# An antibody Fv against the CARD domain of human CARD14

Target, the CARD domain of human caspase recruitment domain-containing protein 14: DEETLWEMMESHRHRIVRCICPSRLTPYLRQAKVLCQLDEEEVLHSPRLTNSAMRAGHLLDLLKTRGKNGAIAFLESLKFHNPDVYTLVTGLQ

Starting antibody Fv: VH: QVQLVQSGAEVKKPGASVKVSCKASGYTFTDYAIHWVRQAPGQGLEWMGYINPKDGNTNYHQNFKDRVTMTRDTSISTAYMELSRLRSDDTAVYYCARDEIPDDDYGALGPWGQGTTVTVSS VL: DIVMSQSPSSLSASVGDRVTITCKSSQSIYSEDEEDNLLAWYQQKPGKSPKLLIYWADVLQSGVPDRFSGSGSGTDFTLTISSLQPEDFATYYCQQWYSGATFGQGTKLEIK

Structure prediction before any mutation:
Amino acid sequence: DEETLWEMMESHRHRIVRCICPSRLTPYLRQAKVLCQLDEEEVLHSPRLTNSAMRAGHLLDLLKTRGKNGAIAFLESLKFHNPDVYTLVTGLQ
Amino acid sequence: QVQLVQSGAEVKKPGASVKVSCKASGYTFTDYAIHWVRQAPGQGLEWMGYINPKDGNTNYHQNFKDRVTMTRDTSISTAYMELSRLRSDDTAVYYCARDEIPDDDYGALGPWGQGTTVTVSS
Amino acid sequence: DIVMSQSPSSLSASVGDRVTITCKSSQSIYSEDEEDNLLAWYQQKPGKSPKLLIYWADVLQSGVPDRFSGSGSGTDFTLTISSLQPEDFATYYCQQWYSGATFGQGTKLEIK
Repeated sequence: DEETLWEMMESHRHRIVRCICPSRLTPYLRQAKVLCQLDEEEVLHSPRLTNSAMRAGHLLDLLKTRGKNGAIAFLESLKFHNPDVYTLVTGLQ
Repeated sequence: QVQLVQSGAEVKKPGASVKVSCKASGYTFTDYAIHWVRQAPGQGLEWMGYINPKDGNTNYHQNFKDRVTMTRDTSISTAYMELSRLRSDDTAVYYCARDEIPDDDYGALGPWGQGTTVTVSS
Repeated sequence: DIVMSQSPSSLSASVGDRVTITCKSSQSIYSEDEEDNLLAWYQQKPGKSPKLLIYWADVLQSGVPDRFSGSGSGTDFTLTISSLQPEDFATYYCQQWYSGATFGQGTKLEIK
């Protein structure tokens, strides 16, 4: 189930990283406790992450380390903030 | 809800200039490029160029490069397109449209303005 | 400029029909960097602004009915309406953004 969720998201990674704005997603992900403050600071403010796609990619990589809860919280943030991407990844409306 | 609201219809004489405005709301204006597309009566869609509102950089189609200027005012979330040395074949509906994808200067055009009719006649 | 050629230029069909519209680009519009085809489809009804239907060749825009679908790769692309409805009377345009932006000449769909 966790593995299946991440396989679904990874098959669409190139589209996800282009579409999302990490700064809009991280407040919810903090509230869901799948990111800590240091994670958010790294995603949003690391000088090594020079564009939105790189920040989004790093966000996904961090969430993969947070188990099923990381996957679920990310999908919930997509449902609210990026419904087109949510539909693409899940096949749900 | 994303909206692009354009200025009203214009009637101009050949040789004049026209400046069309496009006021954006419902999203972070500087995150998405604004494109300008025109459509002559009974004709298809013709891309004119875009402006990146974050830094003001522009890319104009070669056919308009010498006559078009695209600007923006980030304080009021408004983009502008000015076309100079108007000719009768510039008669068209002029649309602004926003990229669907953030940080992509070339892309699919999601939200569109309602269009501004510009008529060039003597 | 990359030329986008649509076929047919116009067609008439009945409610309930399956309709296909094709778009061919003068060169490949697949981007290795984006790992996607840079192709969109638009619907425009008389007197109205164009409306984005599909981007990346096969992704439906939010709010677009699922009777619309896109397919194709490289240079050959298809928009399909699986069961035509009366509100689908419109002109349809494809558009690339691989290099600048260019639109096809349009396909006018008339309902019998």

Numbering is sequential along each chain. Antibody residues are marked VH or VL, and all others belong to the target. Structures and binding effects alike are computed, not measured, and may be mistaken.

The site is mostly helical, with positive Arg15 and Arg18, nonpolar Cys19 and negative Asp84. At the start, VL Asp36 and VL Asp58 form salt bridges with Arg15, while VL Trp56 lies across Arg15, Arg18 and Cys19. CDR-H3 rests against Arg18, Cys19, Cys21 and Ser52. The starting design is the running best until a candidate beats it.

## CDR-H3 and the rim of the site

Does valine in place of VH Asp104 compromise recognition of the target?

Prediction: Yes, recognition suffers. The aspartate only grazes Arg18, and with valine the antibody has no reliable placement. So slight a contact does not explain the loss.

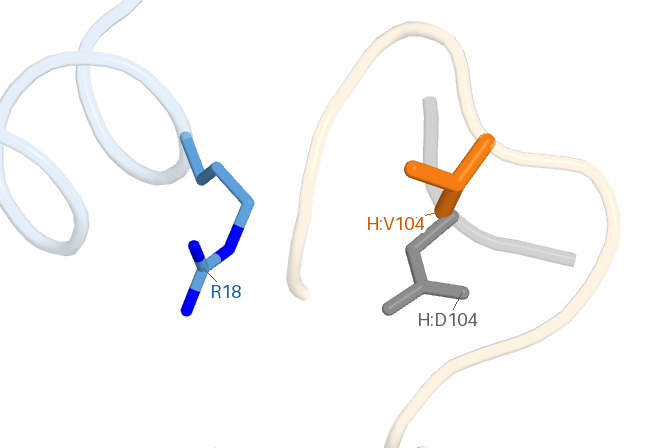
Valine in place of VH Asp104 near Arg18, with the old side chain gray, the new one orange and target residues blue. In every panel, a dashed line is a polar contact in that particular model; some don't hold up in repeat predictions, and the text doesn't count them.

If we put histidine in place of VL Ser62, do we lose affinity?

Prediction: Yes, affinity falls. This CDR-L2 serine just brushes Asp84. A bulkier ring may fit poorly there, but the new complex is too uncertain to tell.

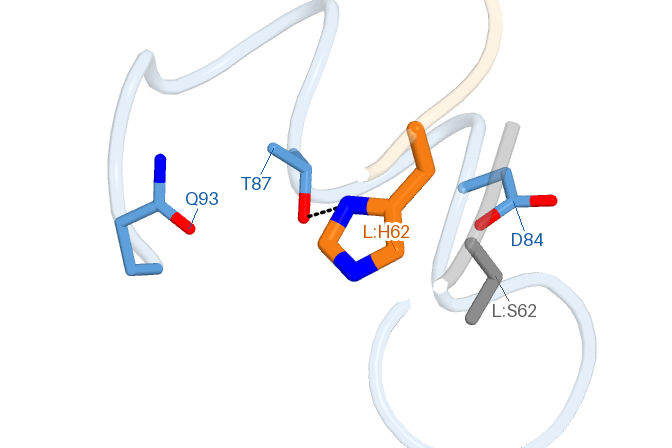
Histidine in place of VL Ser62, with Asp84, Thr87 and Gln93.

What is the expected binding outcome of serine in place of VH Asp104?

Prediction: Probably diminished binding, with no dependable pose. Serine and valine both remove a negative charge near Arg18, so the starting design may benefit from a loose attraction there.

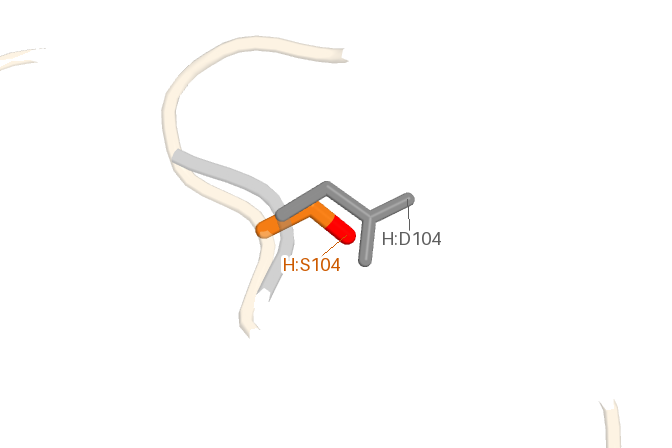
Serine in place of VH Asp104, with the old binder overlaid on the new pose.

How would isoleucine in place of VH Glu100, serine in place of VH Ile101 and tyrosine in place of VH Pro102 change the interaction?

Prediction: They would weaken it, leaving the pose unresolved. A like charge near Asp84 goes, but so do the isoleucine against Arg18 and the proline against Cys19 and Cys21. Disturbed packing may outweigh any relief from repulsion.

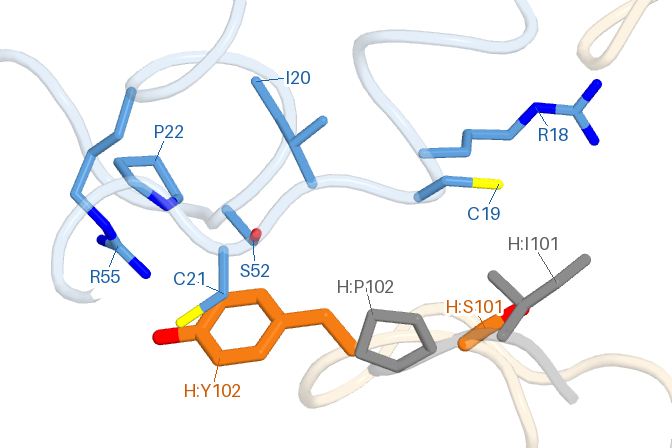
Tyrosine in place of VH Pro102 and serine in place of VH Ile101, near Arg18, Cys19, Cys21 and Ser52.

## The loops around Arg15, Arg18 and Cys19

Suppose someone puts serine in place of VL Asp36, aspartate in place of VL Trp56 and lysine in place of VL Gln61. Is that an upgrade for binding?

Prediction: No, a downgrade. The candidate gives up a salt bridge to Arg15 and the broad tryptophan ring, and alters a faint contact with Asp84. No convincing complex emerges, and the blame cannot be apportioned.

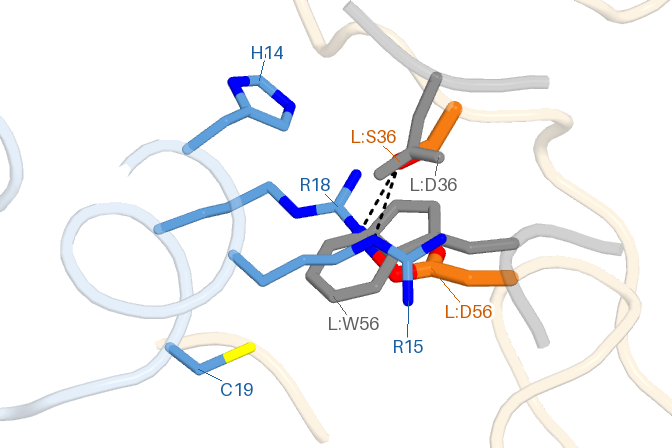
Aspartate in place of VL Trp56 and serine in place of VL Asp36, with His14, Arg15, Arg18 and Cys19.

Does threonine in place of VL Val59 compromise recognition?

Prediction: Yes, it does. The valine lightly touches Arg15 and Leu88. Threonine is similar in shape, so its polar hydroxyl may be the problem, though its contacts cannot be read reliably.

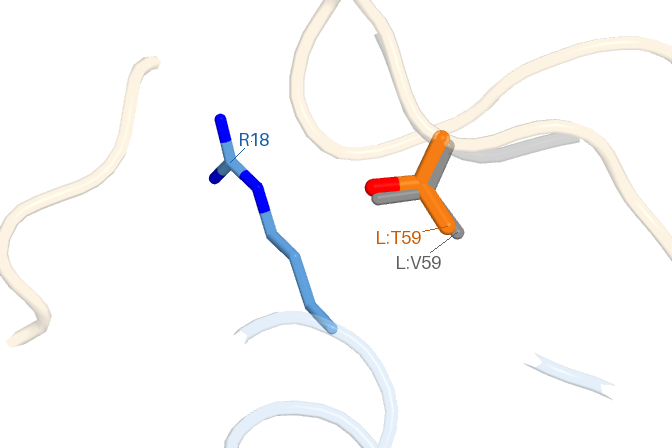
Threonine in place of VL Val59, shown in an overlay with Arg18.

With tyrosine in place of both VH Glu100 and VH Pro102, and valine in place of VL Trp56, do we lose affinity?

Prediction: Yes, affinity drops, and the pose is uncertain. Both residues that pack against Cys19 change at once, and valine is probably too small to cover what tryptophan does.

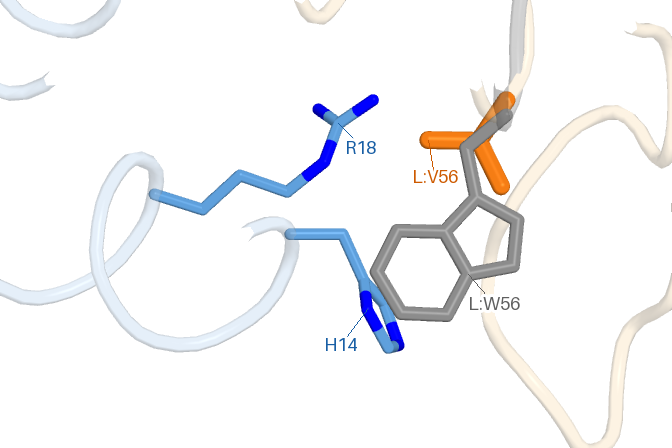
Valine in place of VL Trp56, shown in an overlay with His14 and Arg18.

What should we expect from tryptophan in place of VL Asp36?

Prediction: Probably poorer binding, without a settled pose. A large neutral ring cannot reproduce the salt bridge to Arg15. This single replacement suggests that the aspartate's charge or compactness matters.

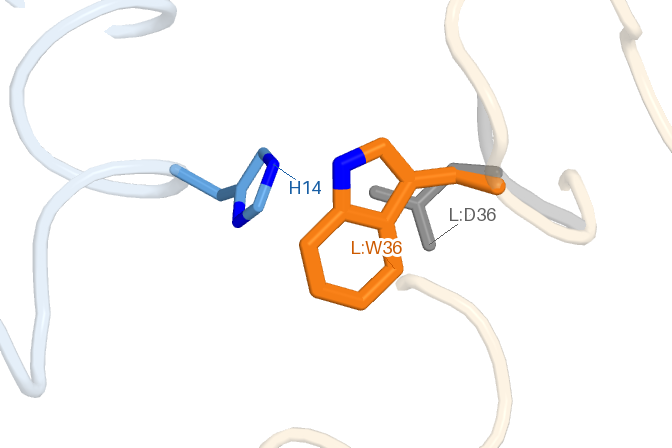
Tryptophan in place of VL Asp36, shown in an overlay with His14.

How would serine in place of VL Glu35, glutamate in place of VL Trp56 and asparagine in place of VL Gln61 change the interaction?

Prediction: They would weaken it. The original residues meet His14, the patch around Cys19 and, faintly, Asp84, while the new ones cannot be placed reliably. Glutamate could attract the arginines, but charge may be a poor substitute for a flat ring.

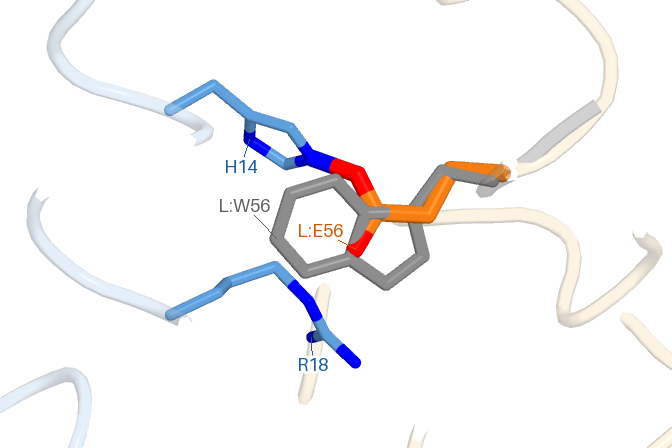
Glutamate in place of VL Trp56, shown in an overlay with His14 and Arg18.

Suppose we use aspartate in place of VH Thr28, isoleucine in place of VH Pro102 and leucine in place of VL Glu35. Is that an upgrade?

Prediction: No, a downgrade. The threonine hydrogen-bonds to Arg24, the proline sits against Cys19 and Cys21, and the glutamate leans on His14. Without a trustworthy new pose, the cause stays open.

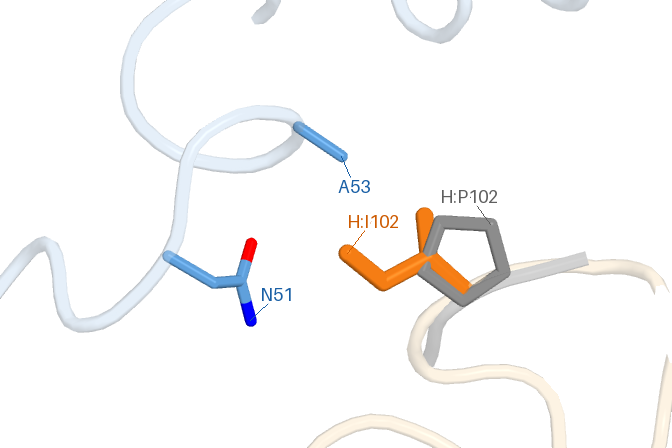
Isoleucine in place of VH Pro102, shown in an overlay with Asn51 and Ala53.

## CDR-L2 beside Asp84 and Leu88

Do glutamine in place of VL Trp56, lysine in place of VL Leu60 and tyrosine in place of VL Ser62 compromise recognition?

Prediction: Yes, recognition is compromised, and no clear pose remains. The leucine and serine only skim Asp84, so the lost tryptophan packing is a plausible cause. Every candidate lacking that ring fares worse, although none changes it alone.

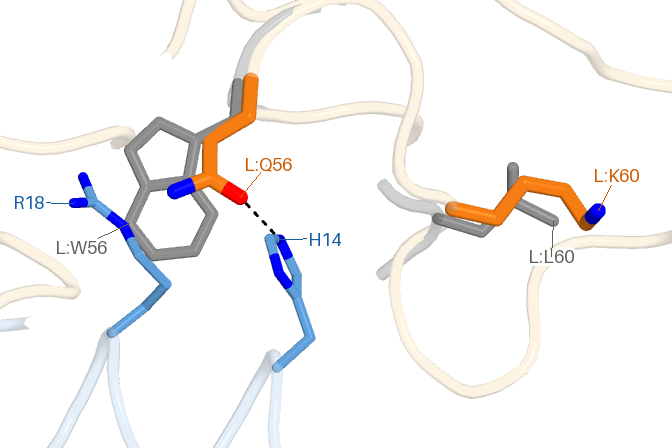
Glutamine in place of VL Trp56 and lysine in place of VL Leu60, shown in an overlay with His14 and Arg18.

If we put only lysine in place of VL Gln61, do we lose affinity?

Prediction: No, we gain a great deal, and this becomes the running best. Glutamine hardly reaches Asp84, whereas the longer, positive lysine forms a salt bridge with it. Elsewhere, VH Asp105 gains a salt bridge to Arg18, VL Asp36 packs against Arg15 and VL Tyr55 meets Cys19. The earlier loss with this lysine therefore seems due to the replacements accompanying it.

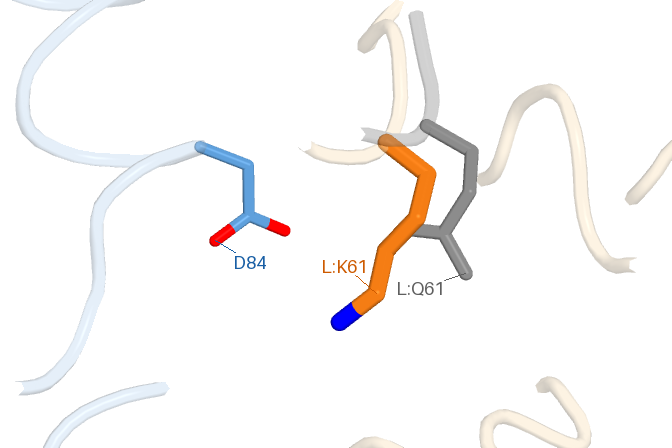
Lysine in place of VL Gln61, with Asp84.

What is the expected outcome of threonine in place of VL Val59 in this new background?

Prediction: Probably much weaker binding, so valine stays. It now nestles against Arg15 and Leu88, and threonine again yields no credible pose. The two results suggest a preference for a nonpolar side chain here.

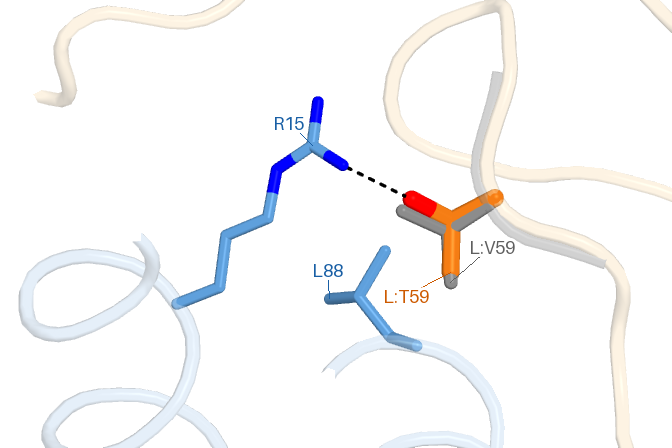
Threonine in place of VL Val59, with Arg15 and Leu88.

## CDR-H3 over Arg18 and Cys19

How would phenylalanine in place of VH Ile101 change the interaction?

Prediction: It would strengthen it, giving a new running best. Isoleucine packs against Arg18 alone, while the ring also covers Cys19, and VH Pro102 gains contact with Ser52. The broader packing apparently outweighs losing the VH Asp105 salt bridge and the packing of VL Asp36 and VL Val59 against Arg15.

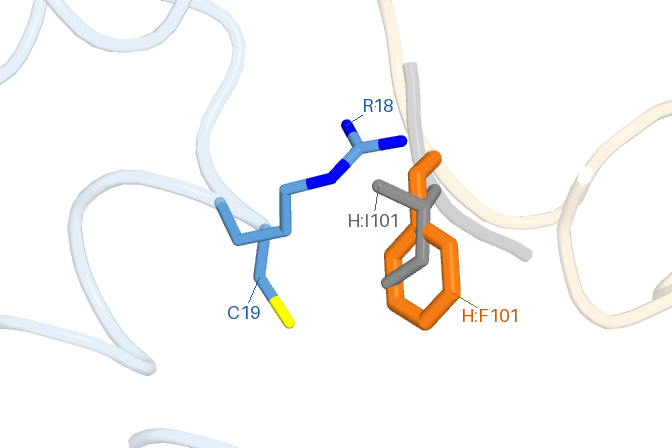
Phenylalanine in place of VH Ile101, with Arg18 and Cys19.

Suppose someone puts tryptophan in place of both VH Phe101 and VH Pro102, and glutamine in place of VH Asp103. Is that an upgrade?

Prediction: No, a large downgrade. VH Trp101 still covers Arg18 and Cys19. VH Trp102 trades packing against Cys19 and Ser52 for Cys21 and Pro22, plus a backbone hydrogen bond to Ser52. VH Gln103 hydrogen-bonds to Arg18, giving up the aspartate's hold on the Ser52 backbone. Contacts remain plentiful and do not readily explain the loss, though two bulky rings may strain the loop.

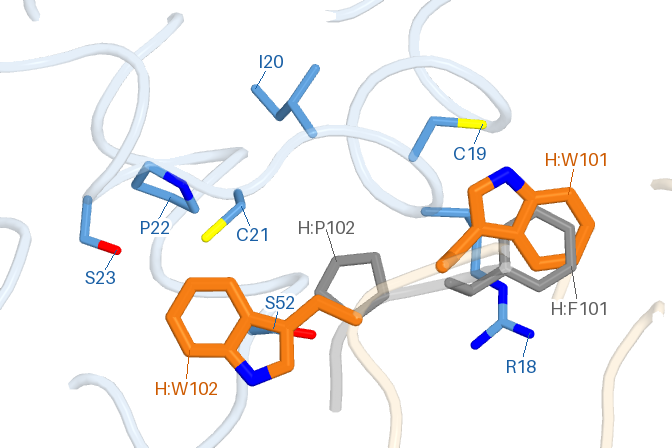
Tryptophan in place of VH Phe101 and VH Pro102, near Arg18, Cys19, Cys21, Pro22 and Ser52.

## The margins of CDR-L2 and CDR-H3

Does asparagine in place of VL Leu60 compromise recognition?

Prediction: No, recognition is about the same, and the running best keeps leucine. Either side chain scarcely meets Asp84, which may explain the tolerance. VL Ser62 shifts from Pro83 to Asp84, and VL Asp36 regains packing against Arg15.

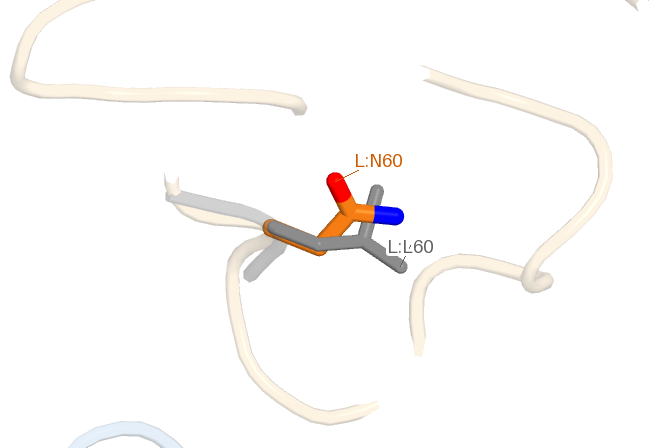
Asparagine in place of VL Leu60.

If we put isoleucine in place of VH Glu100, serine in place of VH Asp104 and glycine in place of VL Ala57, do we lose affinity?

Prediction: No, we gain it, and all three are kept. Isoleucine makes no lasting contact but removes a negative charge near Asp84, against which VL Ser62 now packs. VH Ser104 hydrogen-bonds to Arg18, where the aspartate in this background has no stable contact. VL position 57 has no steady contact before or after. No replacement can take sole credit, and since the same serine hurts the starting design, context appears to matter.

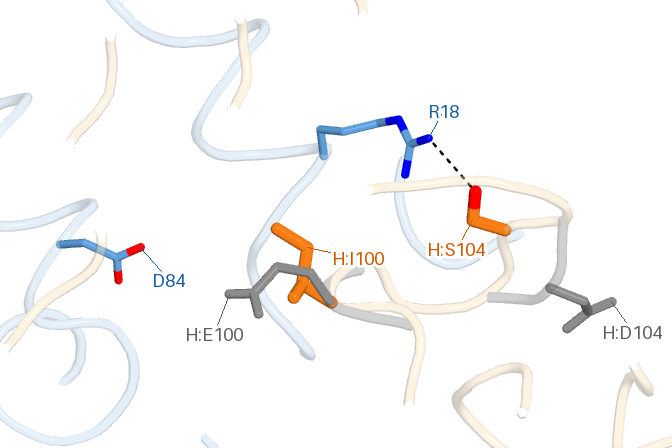
Serine in place of VH Asp104 and isoleucine in place of VH Glu100, with Arg18 and Asp84.

## The whole interface

The best design overall: VH: QVQLVQSGAEVKKPGASVKVSCKASGYTFTDYAIHWVRQAPGQGLEWMGYINPKDGNTNYHQNFKDRVTMTRDTSISTAYMELSRLRSDDTAVYYCARDIFPDSDYGALGPWGQGTTVTVSS VL: DIVMSQSPSSLSASVGDRVTITCKSSQSIYSEDEEDNLLAWYQQKPGKSPKLLIYWGDVLKSGVPDRFSGSGSGTDFTLTISSLQPEDFATYYCQQWYSGATFGQGTKLEIK

It carries VH Ile100, Phe101 and Ser104, with VL Gly57 and Lys61. It is predicted to bind far better than the start, with moderate confidence in the modelled interface.

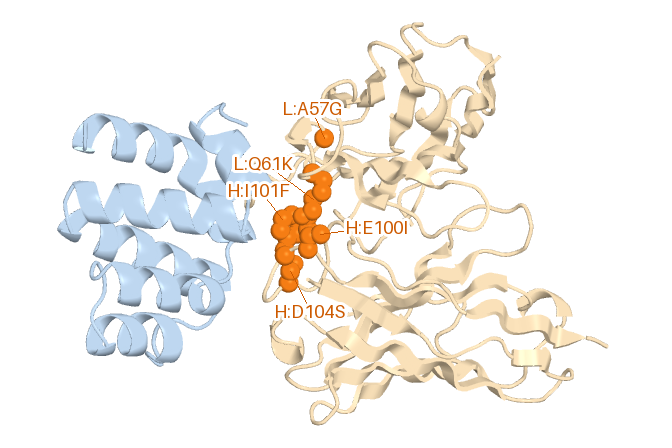
The final complex, with the target pale blue, the binder pale orange and side chains that differ from the start as orange spheres.

The predictions favor charges matched to each part of the site. The clearest gain comes from positive VL Lys61 opposite Asp84, which also accepts a hydrogen bond from VL Tyr55. Acidic side chains meet the arginines: VL Asp36 and VL Asp58 at Arg15, VL Glu34 at Arg18, and VH Asp103 at Arg55.

They also favor aromatic rings over Arg18 and Cys19, supplied by VL Trp56 and VH Phe101, alongside compact VH Pro102 and nonpolar VL Val59. A neutral VH position 100 and a small hydrogen-bonding residue at VH position 104 are supported only in combination with VL Gly57.

They argue against removing VL Trp56 or the Arg15 salt bridge of VL Asp36, making VL position 59 polar, and adding bulk at VH position 102 or VL position 62. The evidence for VL Trp56 and VH Pro102 comes only from combined replacements.